Substitutions in a nanobody designed against a Paraflavitalea N-acetyltransferase

The target is an N-acetyltransferase from Paraflavitalea.

Target sequence: MQPIEIRYATLDDLEAIRALYHAVTLQGSGIARRTAEVTDQYIRSFIRKSLDQGIILVAQQSVSGELVAEVHTARMEPAVFSHVLSDLTIVVHPAFQQYGIGRNIFQALLKEVEDHHPGILRVELVAKESNERALKFYELLGFIKEGRFEKRIASDGGGFEADIPMAWFNPKYK

Starting nanobody, numbered sequentially along the chain: DVQLVESGGGLVQPGGSLRLSCAASESISPLYRMAWYRQGPGEQRELVAVISKDGSTKYADSVKGRFTISRDNAKNMVYLLMSNLRPEDTAVYYCNRDRRGPWGQGTQVTVSS

Structure prediction before any mutation:
Amino acid sequence: MQPIEIRYATLDDLEAIRALYHAVTLQGSGIARRTAEVTDQYIRSFIRKSLDQGIILVAQQSVSGELVAEVHTARMEPAVFSHVLSDLTIVVHPAFQQYGIGRNIFQALLKEVEDHHPGILRVELVAKESNERALKFYELLGFIKEGRFEKRIASDGGGFEADIPMAWFNPKYK
Amino acid sequence: DVQLVESGGGLVQPGGSLRLSCAASESISPLYRMAWYRQGPGEQRELVAVISKDGSTKYADSVKGRFTISRDNAKNMVYLLMSNLRPEDTAVYYCNRDRRGPWGQGTQVTVSS
């Protein structure tokens, strides 16, 4: 396996991020969007927002230049939330999920918050109740479940499932 | 925001050398790639060199073998050593966190016989 560089994304990563997201959505797991909902406008928007008001990281294979993971989060605009990173999404390319890349890039995100974002106290996310592997993964990273949003997300079969809000608290908050 | 200040430009004869410096106002996360760009008169800004956290580098074809990018994260500095300069290297040179604005004033390099 090629060496992996974890780094901030730029707008030049748009096509590579789109390819990564399409690989994830075609497997039918990992994010709440269908392939057709992963537009260039959507990707450009979250790159800009996360660079301006948050953090966005990619995991890139050093030789091929292909992206194998991406994570982004951003601060909400109202000043009362200026200590919170929200809208967190993480994707890992399906062919690379058994190499611990998701853990590595997420740990890099949390370390980045500790080292360079002392004004951020709270990083929050939601995960589907049915995604037990993700819920356990976030708990192992130190996230705490904070409740249930009943019937918040629609399923393909016409039913609904809960979203589980979780939060991590920055021990270096100043 | 982090401020980046370029210096070290000047007038030099073809075949000469210059070392450009880029000073950051505060610590920059090593997860940012650092890069040098240049913009000639009436031209768009173009990428010259990039350096990653692990020290790996990438160069535009026009400068390969002549320019060397380096970084010192402890000192918040990025450098561009330019050797064997040519008139076509004349431009304003900018340092940036891999296109994360805002851009600084740059430093002028002029190569003339």

All structures and binding outcomes here are predictions from modeled interfaces, not measurements.

The first round changes the binder's S to P at position 29, L to Y at 31 and R to S at 99. In CDR1, S29 hydrogen-bonds to target E112 and rests against H116, while L31 nestles among target I6, Y8, L57 and E112. In CDR3, R99 forms a salt bridge with target D12. Adding these substitutions should make binding much weaker. No reliable pose emerges. Lost polar bonds or crowding by tyrosine could be responsible.

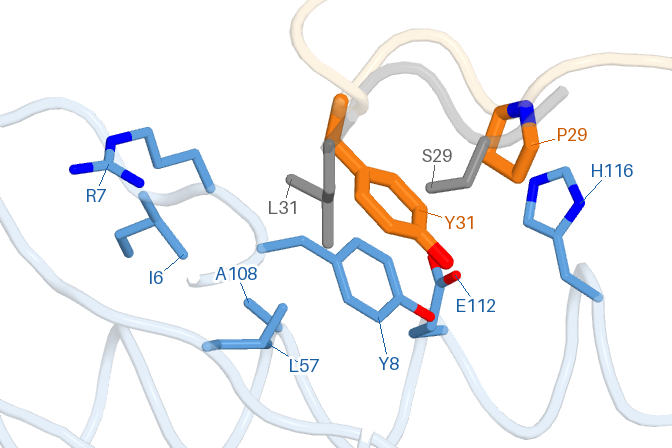
Substitutions at 29 and 31 overlaid on the earlier pose near target I6, Y8, L57 and E112, with old side chains gray, new ones orange and target residues blue. Each close-up shows one of several predicted models, with close polar atoms joined by dashes; a bond that most other predictions lack is treated as absent in the text.

The starting design remains the current lead. Next comes Y to F at position 32, whose ring lies against target Y8. The binder is predicted to bind about as well as before. Phenylalanine keeps the contact, suggesting that the hydroxyl is dispensable. The lead retains tyrosine.

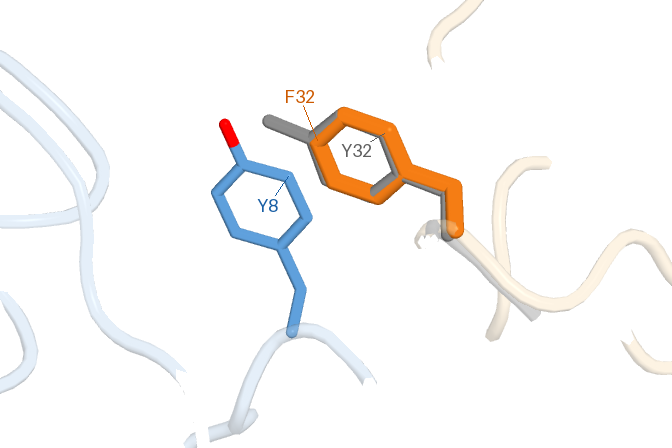
Y to F at position 32, beside target Y8.

Round three combines S to N at position 27 with R to S at 33. S27 only grazes target H116, but R33 forms a salt bridge with target E5, hydrogen-bonds to Q60 and lies against the like-charged R7. Relative to the current lead, the pair is predicted to strongly disfavor complex formation. The binder has no dependable placement, plausibly because serine lacks arginine's reach and charge, though neither substitution is tested alone.

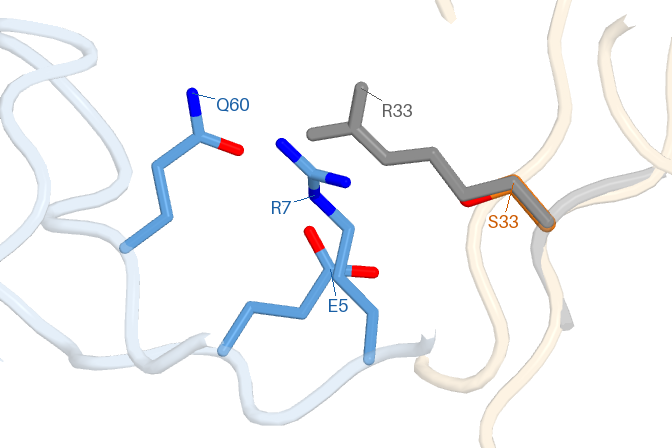
R to S at position 33, overlaid on the earlier pose near target E5, R7 and Q60.

Round four makes only S to D at position 29, the hydrogen-bond partner of target E112. This should weaken binding greatly. The model finds no convincing pose. Aspartate probably suits this helix poorly because it replaces a hydrogen-bond donor with a negative charge facing a glutamate.

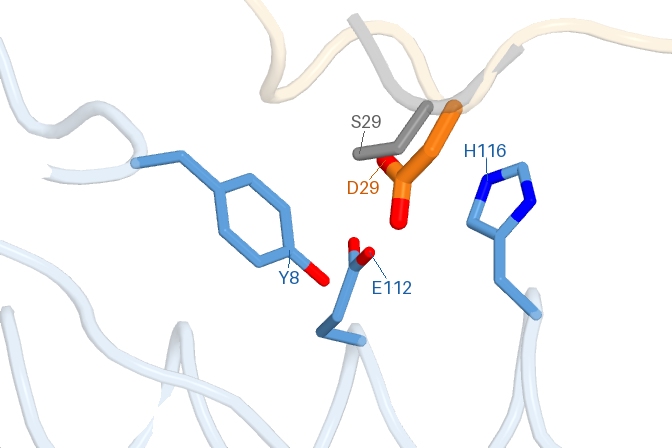
S to D at position 29, overlaid on the earlier pose near target E112 and H116.

Round five brings Y to F at position 32, K to Y at 53 and R to V at 100. Y32 touches target Y8, K53 in CDR2 brushes E5, and R100 lies against L51 and hydrogen-bonds to its backbone. The variant is predicted to bind far worse. F32 and Y53 keep their predecessors' contacts, while V100 touches L51 without the hydrogen bond. That loss may matter, although Y53 could also contribute.

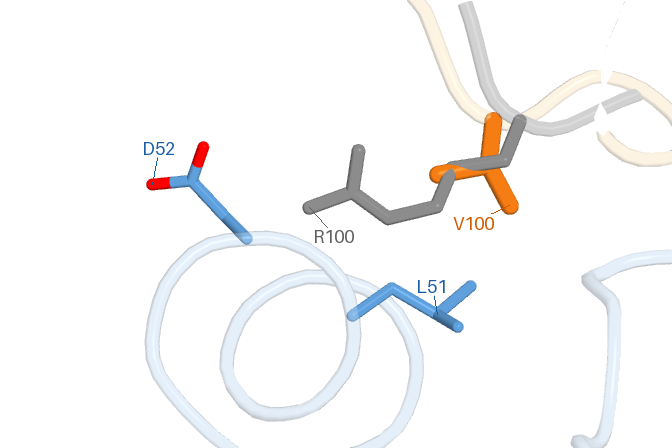
R to V at position 100, beside target L51 and D52.

Round six changes S to G at position 29, Y to R at 32 and R to N at 100, residues that meet target E112, Y8 and L51, respectively. Compared with the lead, modeled complex formation is strongly disfavored. No pose is trustworthy, perhaps because a hydroxyl, an aromatic ring and a long side chain disappear together.

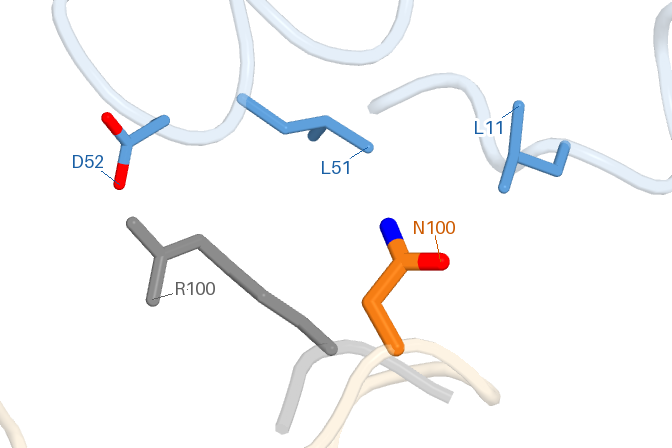
R to N at position 100, overlaid on the earlier pose near target L51 and D52.

Round seven pairs P to Q at position 30, which skims target H116, with Y to V at 32, which lies on Y8. Binding should become much weaker. The complex has no well-defined arrangement. Removing proline may loosen CDR1, and valine may cover Y8 poorly.

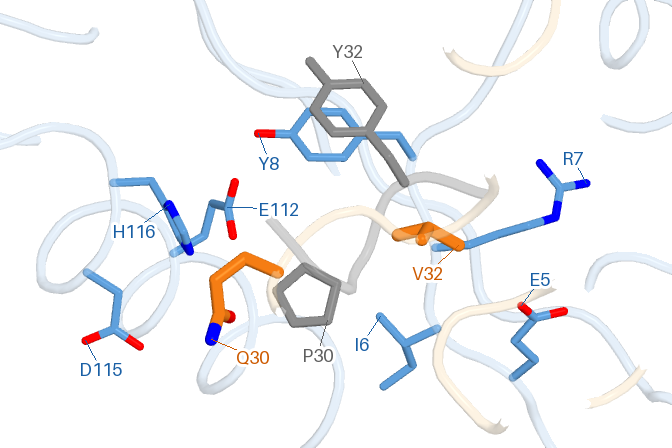
Substitutions at 30 and 32, overlaid on the earlier pose near target Y8 and H116.

Round eight introduces S to V at position 27 and K to Y at 53, which lightly touch target H116 and E5, respectively. The binder is expected to bind far worse. It cannot be placed with confidence, and such faint original contacts do not explain why.

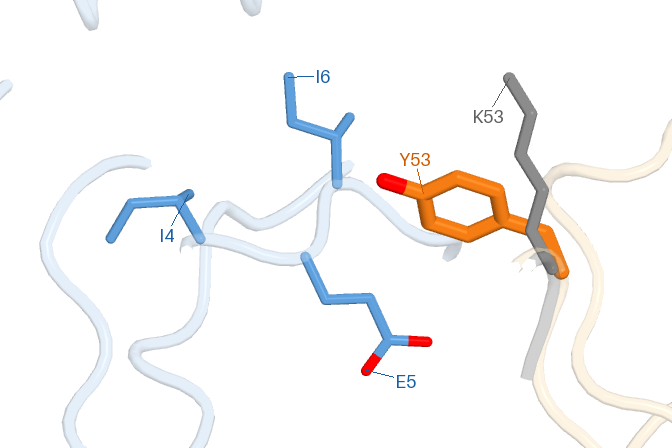
K to Y at position 53, near target I4, E5 and I6.

Round nine changes Y to N at position 32, S to H at 52 and R to G at 99. Y32 meets target Y8, S52 hydrogen-bonds to E5, and R99 pairs with D12. Against the current lead, these are predicted to strongly disfavor association. N32 and H52 preserve their contacts, and binder R100 now reaches Y8, but G99 has no steady partner and binder D98 leaves target T10. A loosened CDR3 may account for part of the decline.

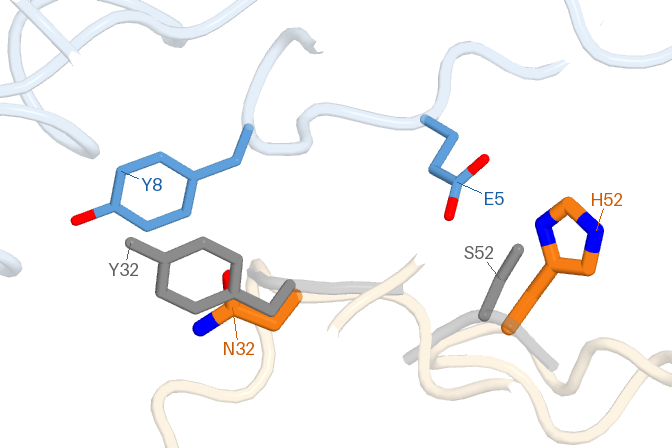
Substitutions at 32 and 52, beside target Y8 and E5.

Round ten tries Y to M at position 32, again facing target Y8. This should make binding weaker. Methionine still touches Y8, but binder L31 loses target E112, and binder D54 approaches the like-charged target E5. Since phenylalanine is tolerated, a flat ring probably seats the loop better than a flexible chain does.

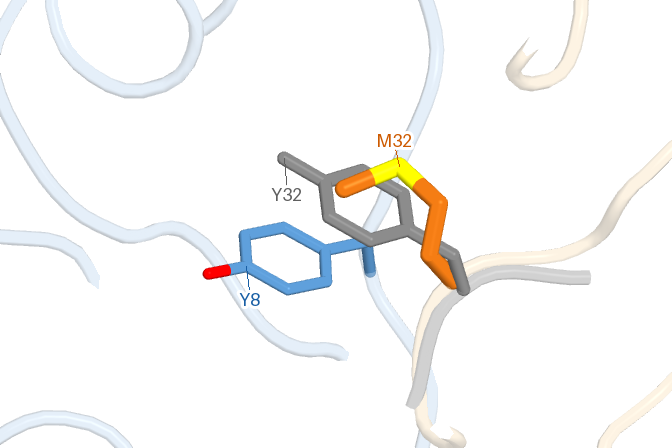
Y to M at position 32, beside target Y8.

Round eleven makes Y to R at position 32, R to N at 33 and R to N at 99, which contact target Y8, E5 and D12, respectively. The prediction is much poorer binding. No reliable pose results, perhaps because neutral asparagines cannot replace the salt bridges and the ring is also gone.

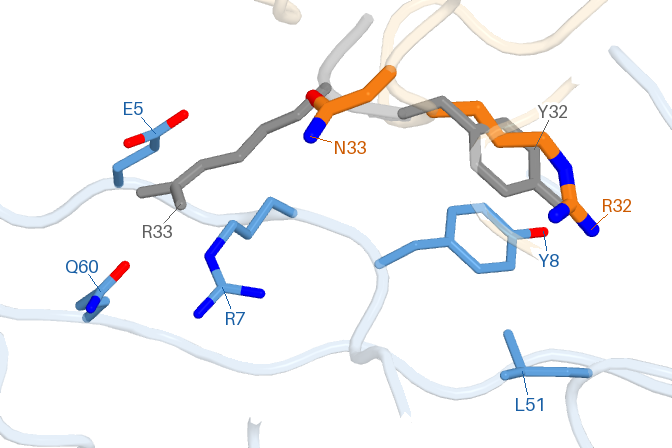
Substitutions at 32 and 33, near target E5, R7, Y8 and Q60.

Round twelve combines S to N at position 29 with R to T at 33, the partners of target E112 and of E5 and Q60. Relative to the lead, the modeled complex is far less favorable. Its geometry is uncertain. Both replacements can hydrogen-bond, so polarity alone appears insufficient without the original size or charge.

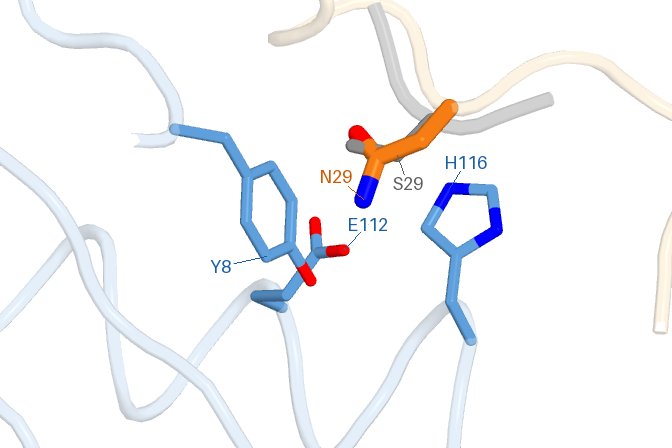
S to N at position 29, overlaid on the earlier pose near target E112 and H116.

Round thirteen changes I to R at position 28, R to V at 99 and R to K at 100. I28 grazes target H116, while the arginines engage D12 and L51. Binding should weaken sharply. No credible pose appears. Valine cannot pair with D12, but the accompanying substitutions prevent assigning the loss to it.

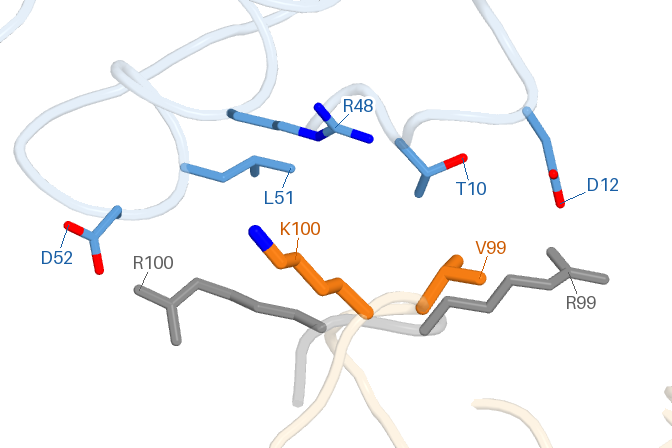
Substitutions at 99 and 100, overlaid on the earlier pose near target D12 and L51.

Round fourteen makes S to N at position 29, L to A at 31 and R to W at 99. These residues meet target E112, the hydrophobic patch of I6, Y8 and L57, and D12, respectively. The variant is predicted to bind far worse. Its placement is unresolved. Alanine may underfill the patch, and tryptophan offers D12 no countercharge.

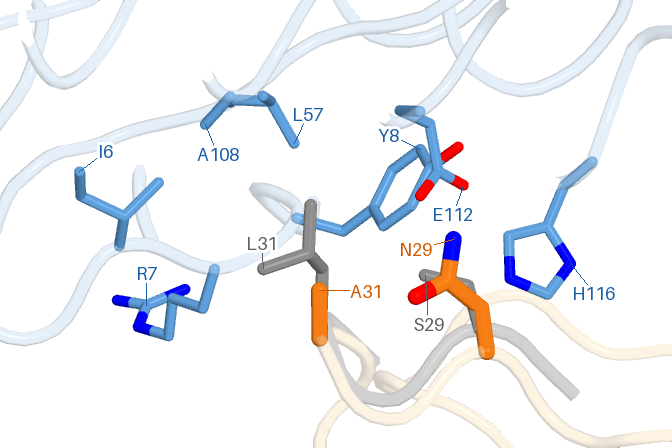
Substitutions at 29 and 31, overlaid on the earlier pose near target I6, Y8, L57 and E112.

Round fifteen tries K to S at position 53, where lysine only brushes target E5. Relative to the current lead, this is predicted to favor complex formation. S53 hydrogen-bonds to E5 through both backbone and side chain, and also to the backbone of target I6. Binder D54 now rests against E5 despite their like charges. A small hydroxyl side chain probably lets CDR2 settle against the target strand. This variant becomes the lead.

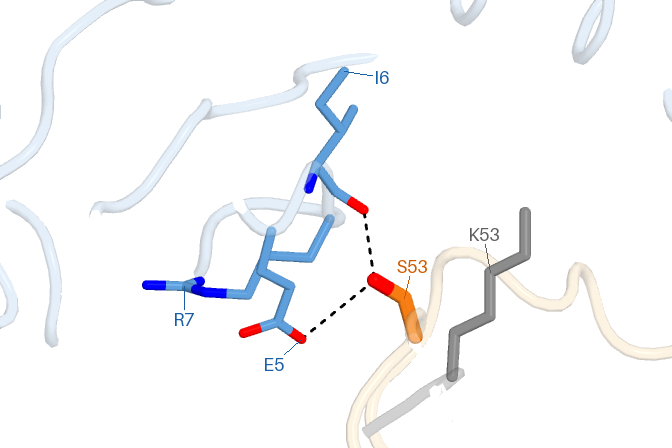
K to S at position 53, beside target E5, I6 and R7.

Round sixteen changes S to N at position 29 and S to R at 53, the hydrogen-bond partners of target E112 and of E5 and I6. These should make binding much weaker. No dependable pose remains. Arginine may be too long for the close approach serine allows, but N29, present only in poorly faring variants, could equally be responsible.

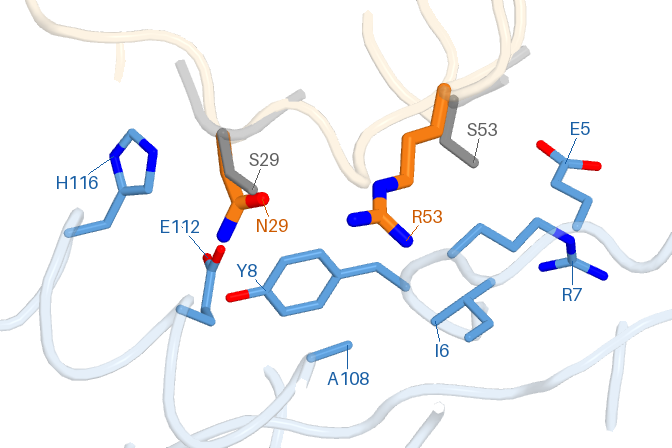
Substitutions at 29 and 53, overlaid on the earlier pose near target E5, I6 and E112.

Round seventeen, starting from the S53 lead, makes S to T at position 52 and G to S at 55. S52 hydrogen-bonds to target E5, and G55 has no steady contact. The binder is predicted to bind better. T52 trades the hydrogen bond for packing against E5, S53 also packs there, and S55 remains free of the target. A snugger or stiffer CDR2 may explain the gain, and both substitutions carry forward.

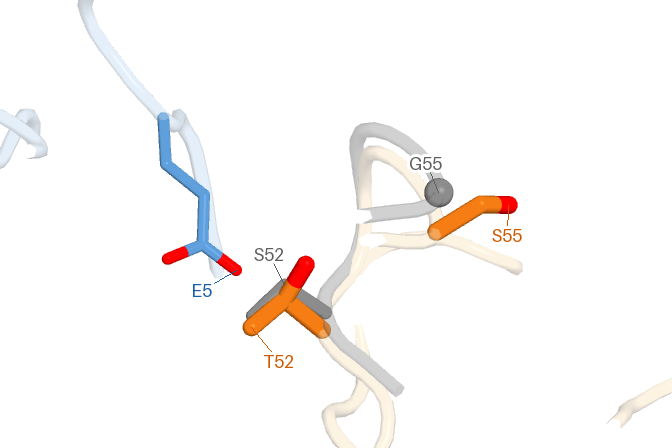
S to T at position 52 and G to S at 55, with target E5.

Round eighteen changes S to K at position 56, D to E at 98 and G to D at 101. Only D98 has a steady contact, against target T10. Compared with the current lead, the set is predicted to favor association. K56 reaches a hydrogen bond with target S62, E98 keeps T10, and D101 has no lasting partner. The new bond may help, though its contribution is not isolated. All three are kept.

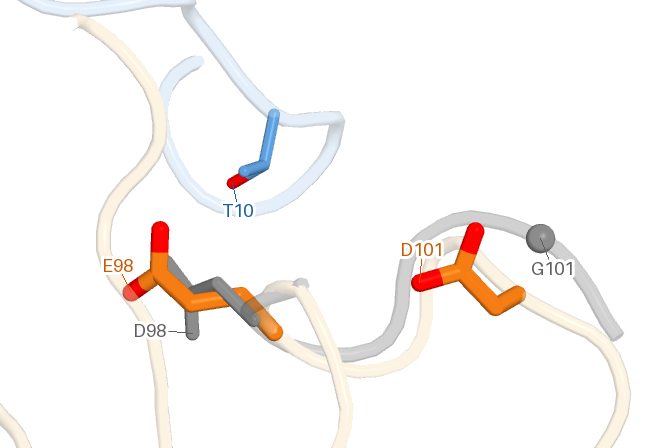
D to E at position 98 and G to D at 101, with target T10.

This design, carrying T52, S53, S55, K56, E98 and D101, is the best overall. It has a confidently modeled interface and is predicted to bind far better than the start.

Final sequence: DVQLVESGGGLVQPGGSLRLSCAASESISPLYRMAWYRQGPGEQRELVAVITSDSKTKYADSVKGRFTISRDNAKNMVYLLMSNLRPEDTAVYYCNRERRDPWGQGTQVTVSS

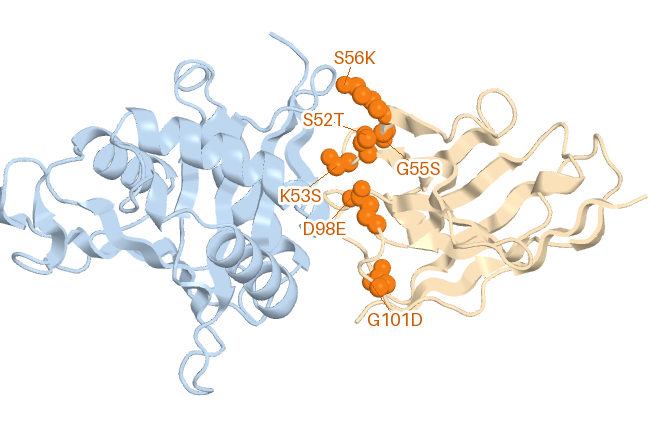
The final complex, with the target pale blue, the binder pale orange and side chains that differ from the start as orange spheres.

The predictions favor a binder that keeps CDR1's fit: serine at 29 for target E112, leucine at 31 for the patch of I6, Y8 and L57, an aromatic ring at 32 for Y8, and arginine at 33 for E5 and Q60. In CDR3 they favor arginine at 99 for target D12 and at 100, which in the final model lies on L51 and hydrogen-bonds to the backbone of A9. Support for 31, 33, 99 and 100 rests on contacts and combined substitutions only.

In CDR2, the clearest preference is for a small hydroxyl side chain at 53 against the target strand at E5 and I6. Threonine at 52 and lysine at 56, reaching target S62, accompany further predicted gains. The models argue against a negative charge at 29 and a flexible chain in place of the ring at 32, and, less directly, against bulk at 53 or the loss of the interface arginines.